Minibinder variants against the excreted virulence factor EspC

The binder covers a long, mostly helical face of EspC, a type VII (ESX) excreted virulence factor from Nonomuraea. Leucines and aromatic residues run along this surface, with charged side chains at its edges and a loop at one end.

Target sequence: MTSKHQLLRQAAEKESLASTFTRYARRLTGALDGVPARPQECEAFWTGPAAERFAERAAVLRRELAELEDSCLATAESLRRRARRLREDAAAAGDRHTDMT

Starting design, a two-helix minibinder of 74 residues: MTYLEMIQAGIEEAERFMEEDKATVAERKRLAALSSLSEEDKADVEKGLRQMAKAYNLVKEWREMYVAKKKALQ

The predicted pose of the binder on its target:
């Protein structure tokens, strides 16, 4: 039988991992927002075929990074959901030990 | 802001992202190696670590694109 303390430790470890994925996803969002790579953002300063090629490549990169951001957030949510389950189990384990002591 | 300044800002943002990623690698690997992880957790974490490695490489390519463009304009 896993003790209440072991369940809470496991929950905390999953929450730490989830926070790592969440922070990484938010870093990806910040990187995408901080770069003026879209054609509309560049047209005041730079135009022509080279500017268009740069913007096209940047748009592909933005889309791929956004998909990775979503994947990281999904992993974080899955870990958080399992951590919540462990915390509920820890509460139930405390109740069982009261009956067994 | 001039176009060169915009490019330089993009380079710096990419470098900041990469630097922060490097700073968290050891902690990510430590957490991924915890024996308390279920097989289900291990699968999710391993997938997530692969996605982080892919993201790092995409940001690195992005930085290289900006560096090359800056050089071409100077």

At the start, binder Glu40, Asp41 and Asp44 pair with target Arg82. Midway along the face, binder Phe17 and Met52 meet target Tyr24, and both terminal stretches of the binder lie near target Trp46. All structures and binding outcomes here come from computational prediction, and none is measured. Each trial mutates the current lead, the best design so far, and is compared with it.

1. With p.Lys54Val and p.Met65Lys, the design is predicted to bind about as well as the start, which remains the current lead. Binder Val54 only grazes target Leu68. Binder Lys65 gives up the methionine's packing against target Phe54 and Ala58 and puts a positive charge beside target Arg57. The contacts do not explain why this is tolerated.

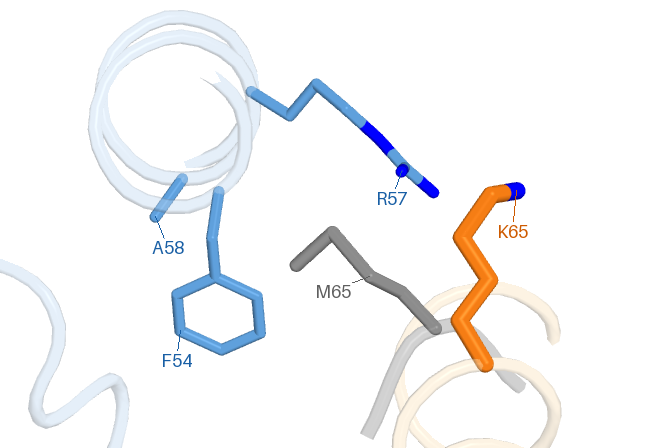
Binder p.Met65Lys, with the old side chain gray, the new one orange, and target Phe54, Arg57 and Ala58 blue. These views use one predicted model apiece and draw its polar contacts as dashes; the text goes by what most predictions agree on, which may be fewer bonds.

2. The pair p.Glu40Lys and p.Met65Val is predicted to bind better, and both are carried forward. Binder Lys40 replaces a salt bridge to target Arg82 with a like-charge approach, while Val65 keeps only the contact with target Phe54. A compact hydrophobic residue may suit that ring, but the contacts offer no clear reason for the gain.

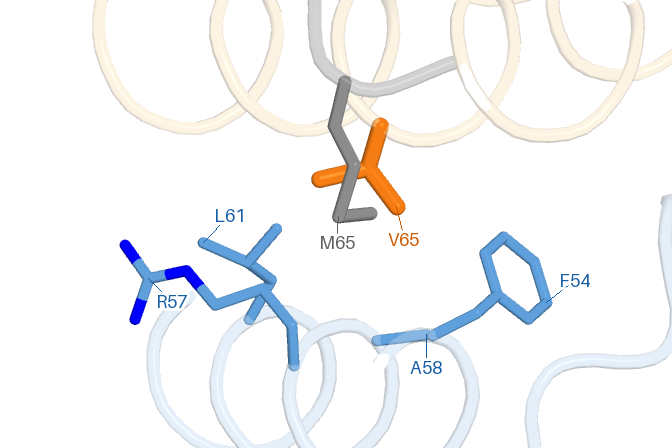
Binder p.Met65Val with target Phe54, Arg57, Ala58 and Leu61.

3. Combining p.Asp44Leu and p.Leu73Pro makes predicted binding far worse, and neither is kept. Binder Leu44 trades the salt bridge to target Arg82 for packing against target Thr75, Pro73 loses hold of target Trp46, and the binder shifts on the surface. Proline also tends to disrupt helices, so either mutation could be responsible.

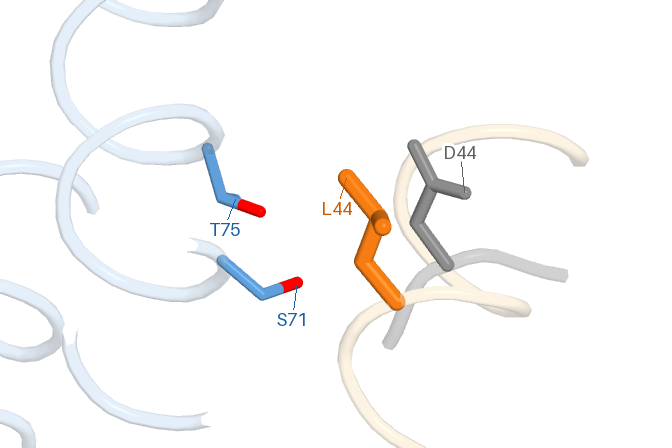
Binder p.Asp44Leu with target Ser71 and Thr75, the old binder superimposed on the new pose.

4. A design carrying p.Thr24Val and p.Lys69Leu is predicted to bind far worse and is dropped. Binder position 24 moves from a marginal contact with target Arg27 to one with target Thr20. Binder Leu69 keeps the lysine's contacts with target Trp46 and Phe54 and adds Cys42. Although binder Val59 leaves target Leu65, these modest changes hardly account for so large a loss.

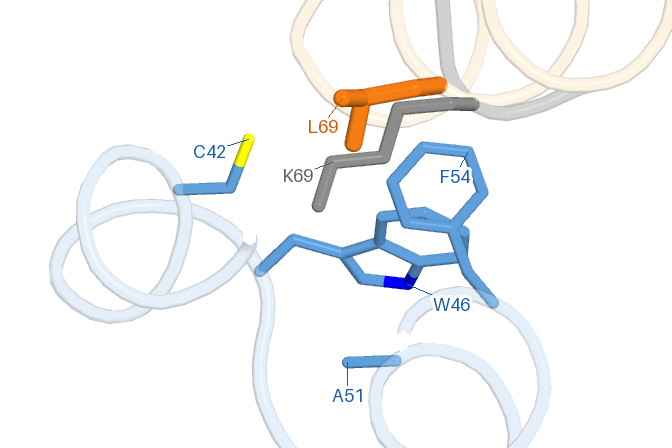
Binder p.Lys69Leu with target Cys42, Trp46, Ala51 and Phe54.

5. Together, p.Leu31Tyr, p.Gly48Met and p.Glu61Tyr worsen predicted binding, so the current lead stands. Binder Met48 reaches target Phe21, Ser71, Cys72 and Thr75, where glycine made little contact. However, binder Tyr31 loses target Leu17, and Tyr61 leaves target Leu61 and reduces the salt bridge with target Arg57 to a hydrogen bond. These losses may outweigh the new packing, or the added bulk may push the helices apart.

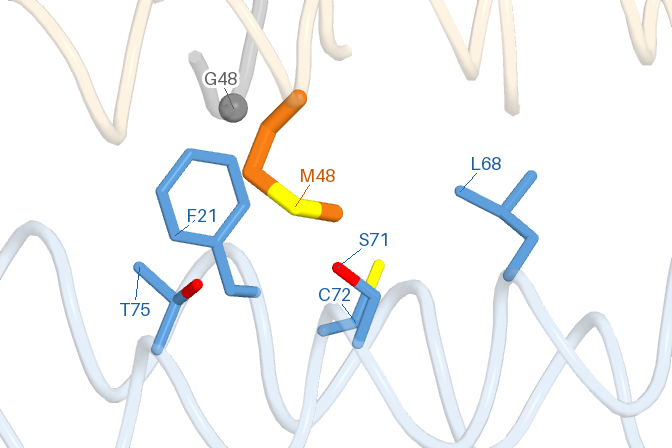
Binder p.Gly48Met with target Phe21, Ser71, Cys72 and Thr75.

6. With p.Glu13Arg and p.Leu58Glu, the design is predicted to bind worse and is set aside. Binder Arg13 exchanges packing against target Gly30 and Ala31 for a hydrogen bond to the backbone of target Asp33. Binder Leu58 rested against target Glu64 and Leu65, whereas Glu58 brings a negative charge near Glu64. Repulsion and lost hydrophobic contact are plausible causes.

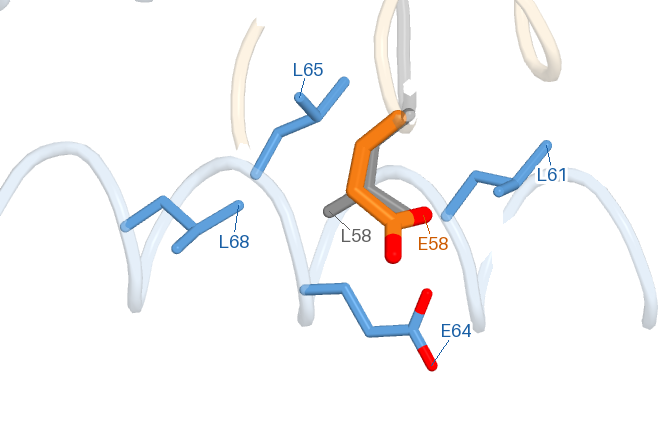
Binder p.Leu58Glu with target Leu61, Glu64, Leu65 and Leu68.

7. On its own, p.Gln51Asp gives a design predicted to bind better, which becomes the current lead. Like the glutamine, binder Asp51 touches target Leu68 and hydrogen-bonds to target Ser71. Binder Lys47 now also bonds to that serine. The shorter, less flexible aspartate may help organize this small polar network.

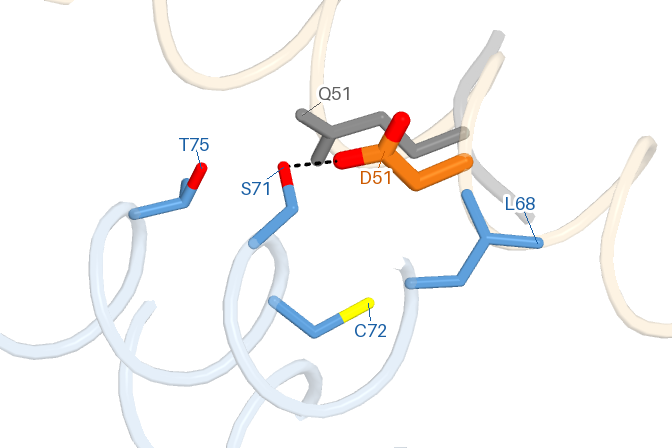
Binder p.Gln51Asp with target Leu68, Ser71, Cys72 and Thr75.

8. The mutations p.Phe17Gln and p.Leu31Trp leave predicted binding far worse and are discarded. Binder Phe17 lay against target Tyr24, Arg27 and Leu28, of which glutamine retains only Arg27. Binder Trp31 meets target Glu13 instead of Leu17, and the binder settles into a different position. Both mutations remove hydrophobic contacts, which probably helped seat the first helix.

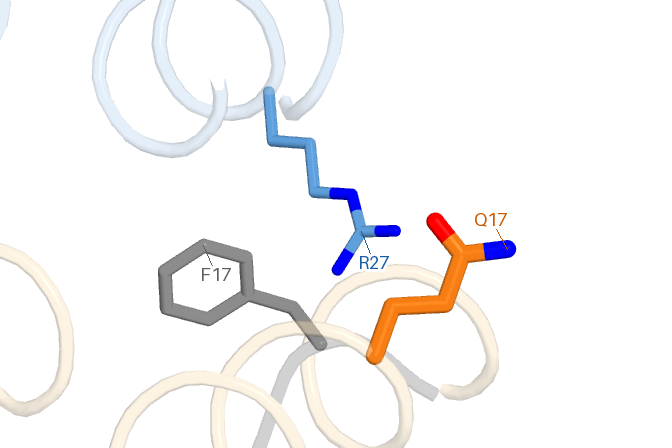
Binder p.Phe17Gln with target Arg27, the old binder superimposed on the new pose.

9. Adding p.Lys40Glu, p.Leu58Ile and p.Tyr66Leu yields better predicted binding, and all three enter the current lead. Binder Glu40, the starting residue, restores the salt bridge to target Arg82. Binder Ile58 adds target Leu61 to its contacts with Glu64 and Leu65. Binder Leu66 keeps target Val35 and Phe54 but releases target Pro36, which binder Tyr3 takes up. Charge pairing and repacking may both contribute.

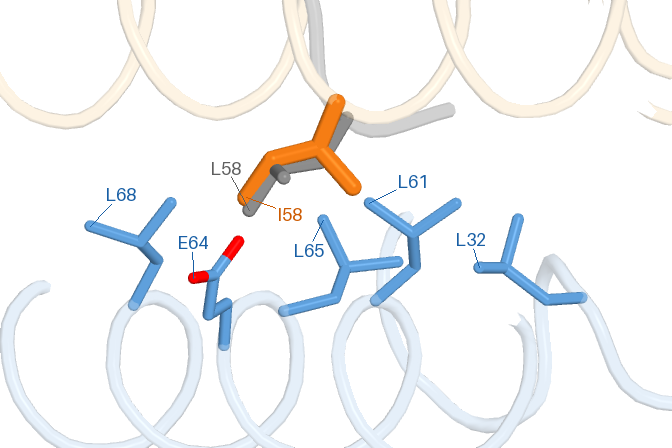
Binder p.Leu58Ile with target Leu61, Glu64 and Leu65.

10. The variant with p.Glu13Ser, p.Phe17Asp and p.Glu61Trp is predicted to bind far worse and is not kept. Binder Asp17 loses the ring's packing against target Tyr24 and Leu28, and Trp61 forfeits the salt bridge to target Arg57. Binder position 13 had little contact to lose. This second large drop involving Phe17 suggests that the ring matters, though neither trial isolates it.

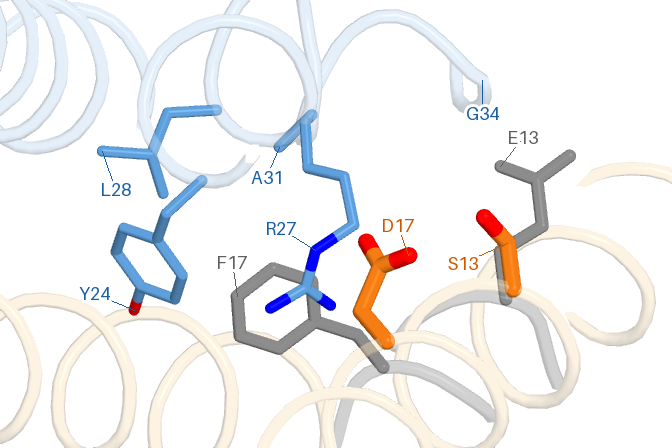
Binder p.Phe17Asp and p.Glu13Ser with target Tyr24, Arg27, Leu28, Ala31 and Gly34.

11. After p.Asp41Leu and p.Asp51Gly, predicted binding is worse, and both aspartates stay. Binder Leu41 still touches target Lys14 but cannot form the salt bridges to target Lys14 and Arg82. Binder Gly51 loses the hydrogen bond to target Ser71 and most contact with target Leu68. Either missing carboxylate could explain the decline.

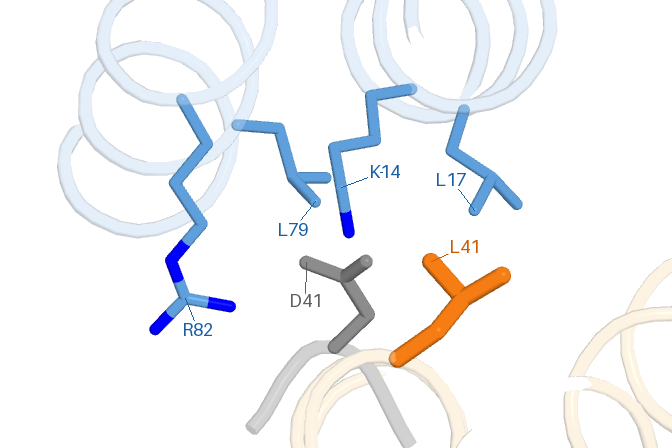
Binder p.Asp41Leu with target Lys14, Leu17, Leu79 and Arg82.

12. The combination of p.Asp21Met, p.Leu34Lys and p.Asp51Asn is predicted to bind worse and is dropped. Binder Met21 lies against target Tyr24 without the aspartate's polar bonds to target Tyr24 and Arg27, and Lys34 loses a faint contact with target Leu17. Binder Asn51 and Lys47 both lack hydrogen bonds to target Ser71, hinting that an aspartate's size alone does not sustain that network.

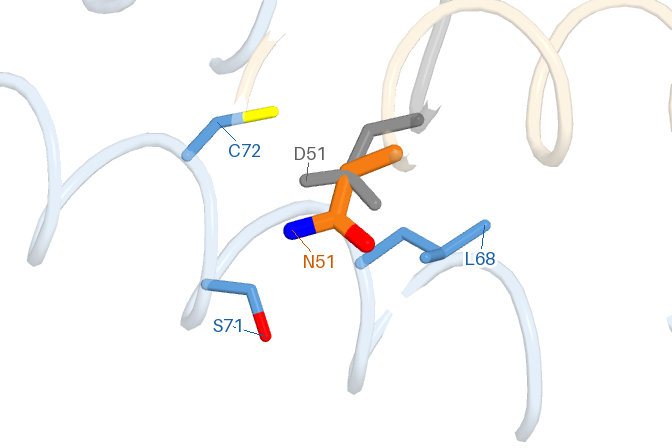
Binder p.Asp51Asn with target Leu68, Ser71 and Cys72.

13. With p.Arg28Val and p.Lys69Ala, the design is predicted to bind better and becomes the current lead. Binder Arg28 had no consistent partner, whereas Val28 meets target Phe21, and nearby binder Thr24 gains contact with target Tyr24. Binder Ala69 still touches target Trp46 and Phe54. Small hydrophobic residues may fit these aromatic patches better than long charged ones, though the two effects cannot be separated.

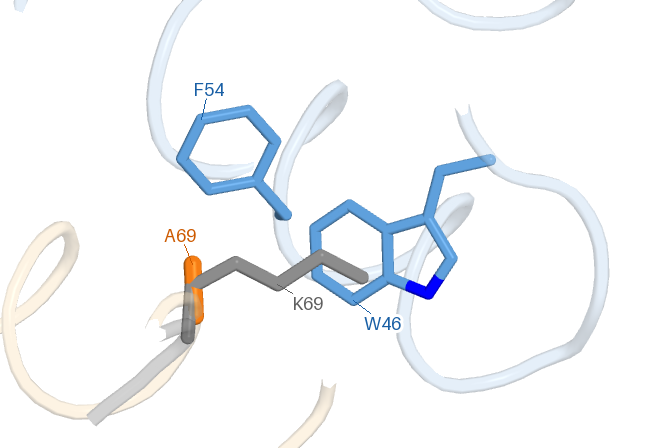
Binder p.Lys69Ala with target Trp46 and Phe54.

14. The pair p.Tyr3Met and p.Met52Ile leaves predicted binding about the same and is not adopted. Binder Met3 keeps target Pro36 and Phe45 but loses Val35, Trp46 and the hydrogen bond to the Pro36 backbone. Binder Ile52 keeps target Tyr24 but loses Phe21. Renewed bonds from binder Phe17 and Asp21 to target Arg27 may compensate.

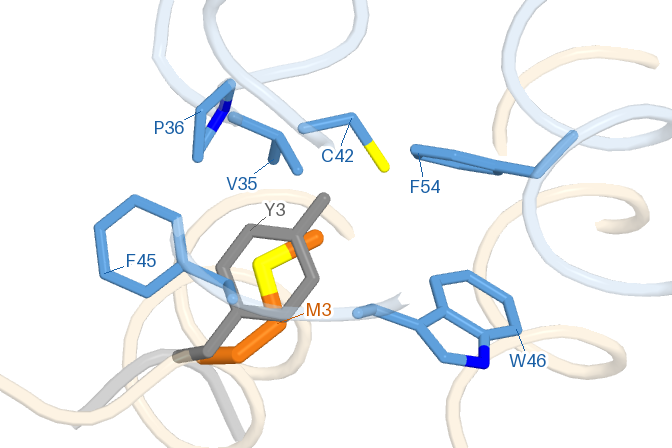
Binder p.Tyr3Met with target Val35, Pro36, Phe45 and Trp46.

15. A design with p.Asp21Glu, p.Ala69Ser and p.Ala72Tyr is predicted to bind much like the current lead, which stays. Binder Glu21 preserves the hydrogen bond to target Tyr24, and Ser69 remains against target Trp46 and Phe54. Binder Tyr72 keeps target Trp46 and adds Ala50. The existing contacts largely survive, which fits the outcome.

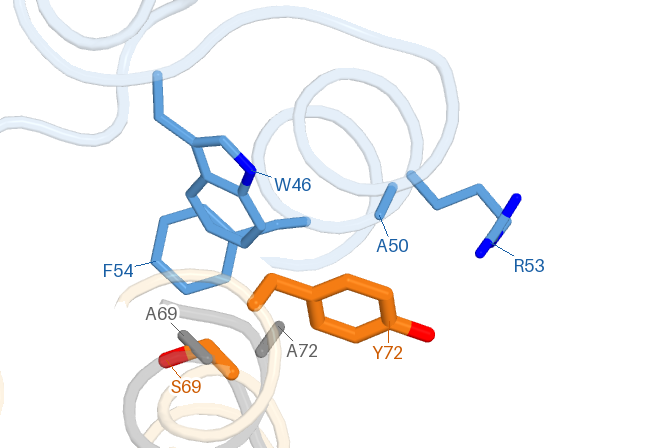
Binder p.Ala69Ser and p.Ala72Tyr with target Trp46, Ala50, Arg53 and Phe54.

16. Alone, p.Ala69Leu makes no appreciable difference to predicted binding and is not kept. Leucine meets target Trp46 and Phe54, as alanine does. Its tolerance here casts suspicion on p.Thr24Val in trial 4, although the surrounding sequence has since changed.

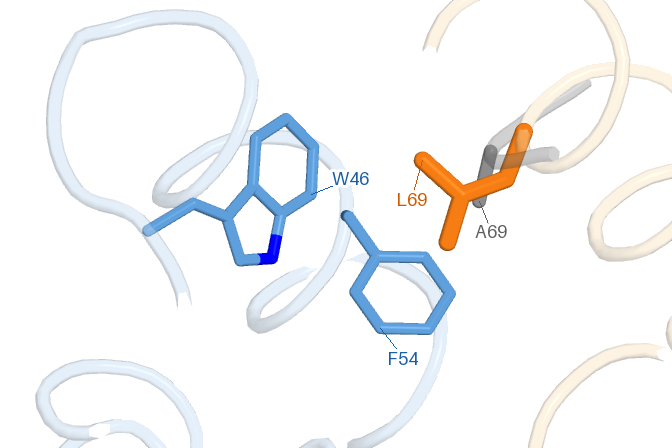
Binder p.Ala69Leu with target Trp46 and Phe54.

17. With p.Ser36Glu, p.Ala68Asp and p.Ala69Leu, predicted binding is similar, and the current lead is retained. In the binder's loop, Glu36 keeps the backbone hydrogen bond with target Glu13 and adds a bond to target Gln10, perhaps too exposed to help. Binder position 68 stays off the target, and Leu69 again meets target Trp46 and Phe54.

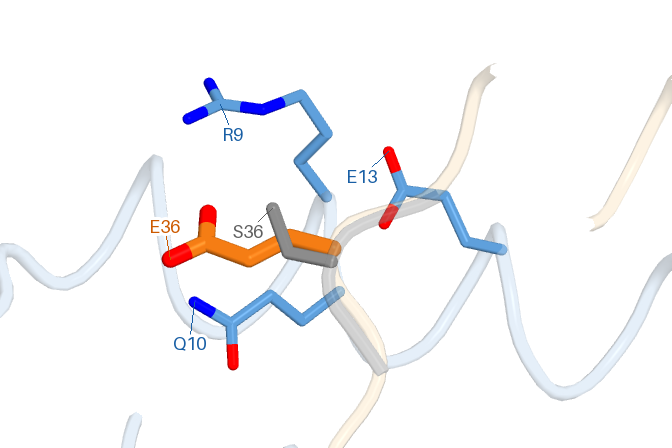
Binder p.Ser36Glu with target Arg9, Gln10 and Glu13.

18. The single mutation p.Asp21Met leaves predicted binding essentially unchanged and is not carried forward. Methionine keeps the packing against target Tyr24 without the hydrogen bond, so that bond appears dispensable here. This points toward p.Asp51Asn or p.Leu34Lys as the source of the loss in trial 12.

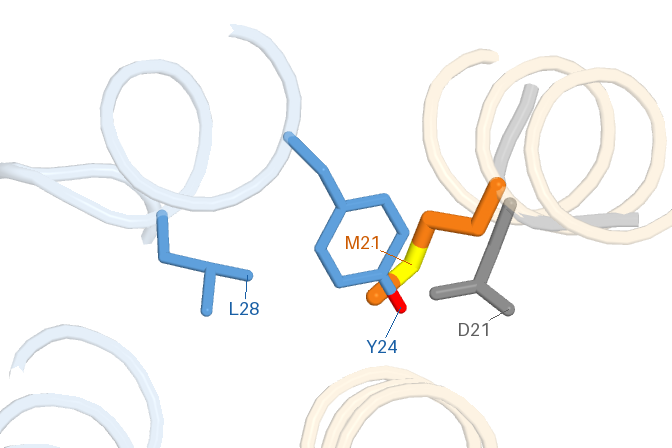
Binder p.Asp21Met with target Tyr24 and Leu28.

19. The variant with p.Met6Leu, p.Ser36Asn and p.Leu73Lys is predicted to bind about as well as the current lead and does not replace it. The three positions keep their respective target partners, Pro36, Glu13 and Trp46. Binder Asn36 also touches target Gln10, and Lys73 hydrogen-bonds to the backbone of target Phe45, with no evident net benefit.

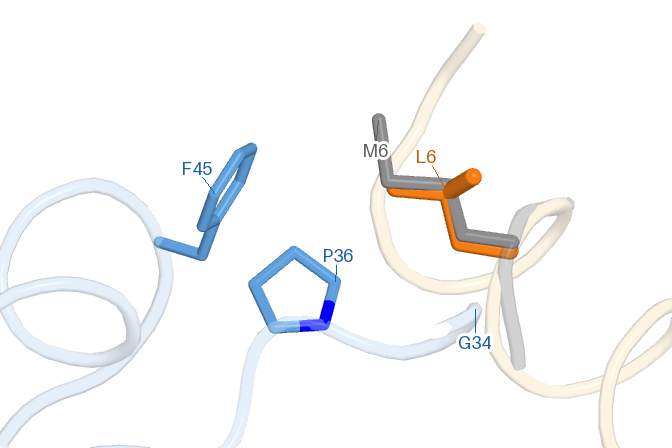
Binder p.Met6Leu with target Gly34, Pro36 and Phe45.

The best design overall is that of trial 13, which has a confidently modelled interface and is predicted to bind far better than the start. It carries p.Arg28Val, p.Gln51Asp, p.Leu58Ile, p.Met65Val, p.Tyr66Leu and p.Lys69Ala.

Final sequence: MTYLEMIQAGIEEAERFMEEDKATVAEVKRLAALSSLSEEDKADVEKGLRDMAKAYNIVKEWREVLVAAKKALQ

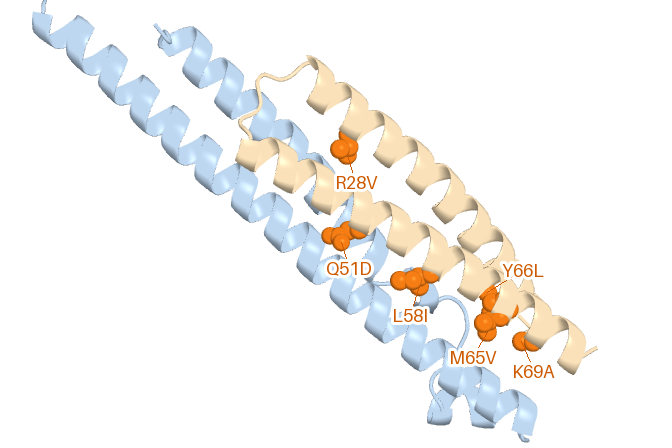
The final complex, with the target pale blue, the binder pale orange and side chains that differ from the start as orange spheres.

The predictions favor a binder with a hydrophobic strip supported by well-placed acids. The strip includes aromatic Phe17 against target Tyr24 and Leu28, Val28 and Leu31 against target Phe21 and Leu17, and Ile58 against target Leu61 and Leu65. Binder Trp62, which is never varied, joins the compact Val65 and Leu66 around target Phe54.

Among the acids, binder Asp51 beside target Ser71 has the most direct support, as the only gain from a single mutation. The favored designs also keep Asp41 and Asp44 at the target's Lys14 and Arg82 patch, and Glu61 opposite target Arg57. Binder positions 21, 36 and 69 accept varied side chains.

The predictions disfavor polar replacements for binder Phe17, large aromatics at 31, an acid at 58 and removal of the acids at 41, 44, 51 or 61, and they give reason for caution with valine at 24 and proline at 73. All these warnings are inferred from trials with several mutations.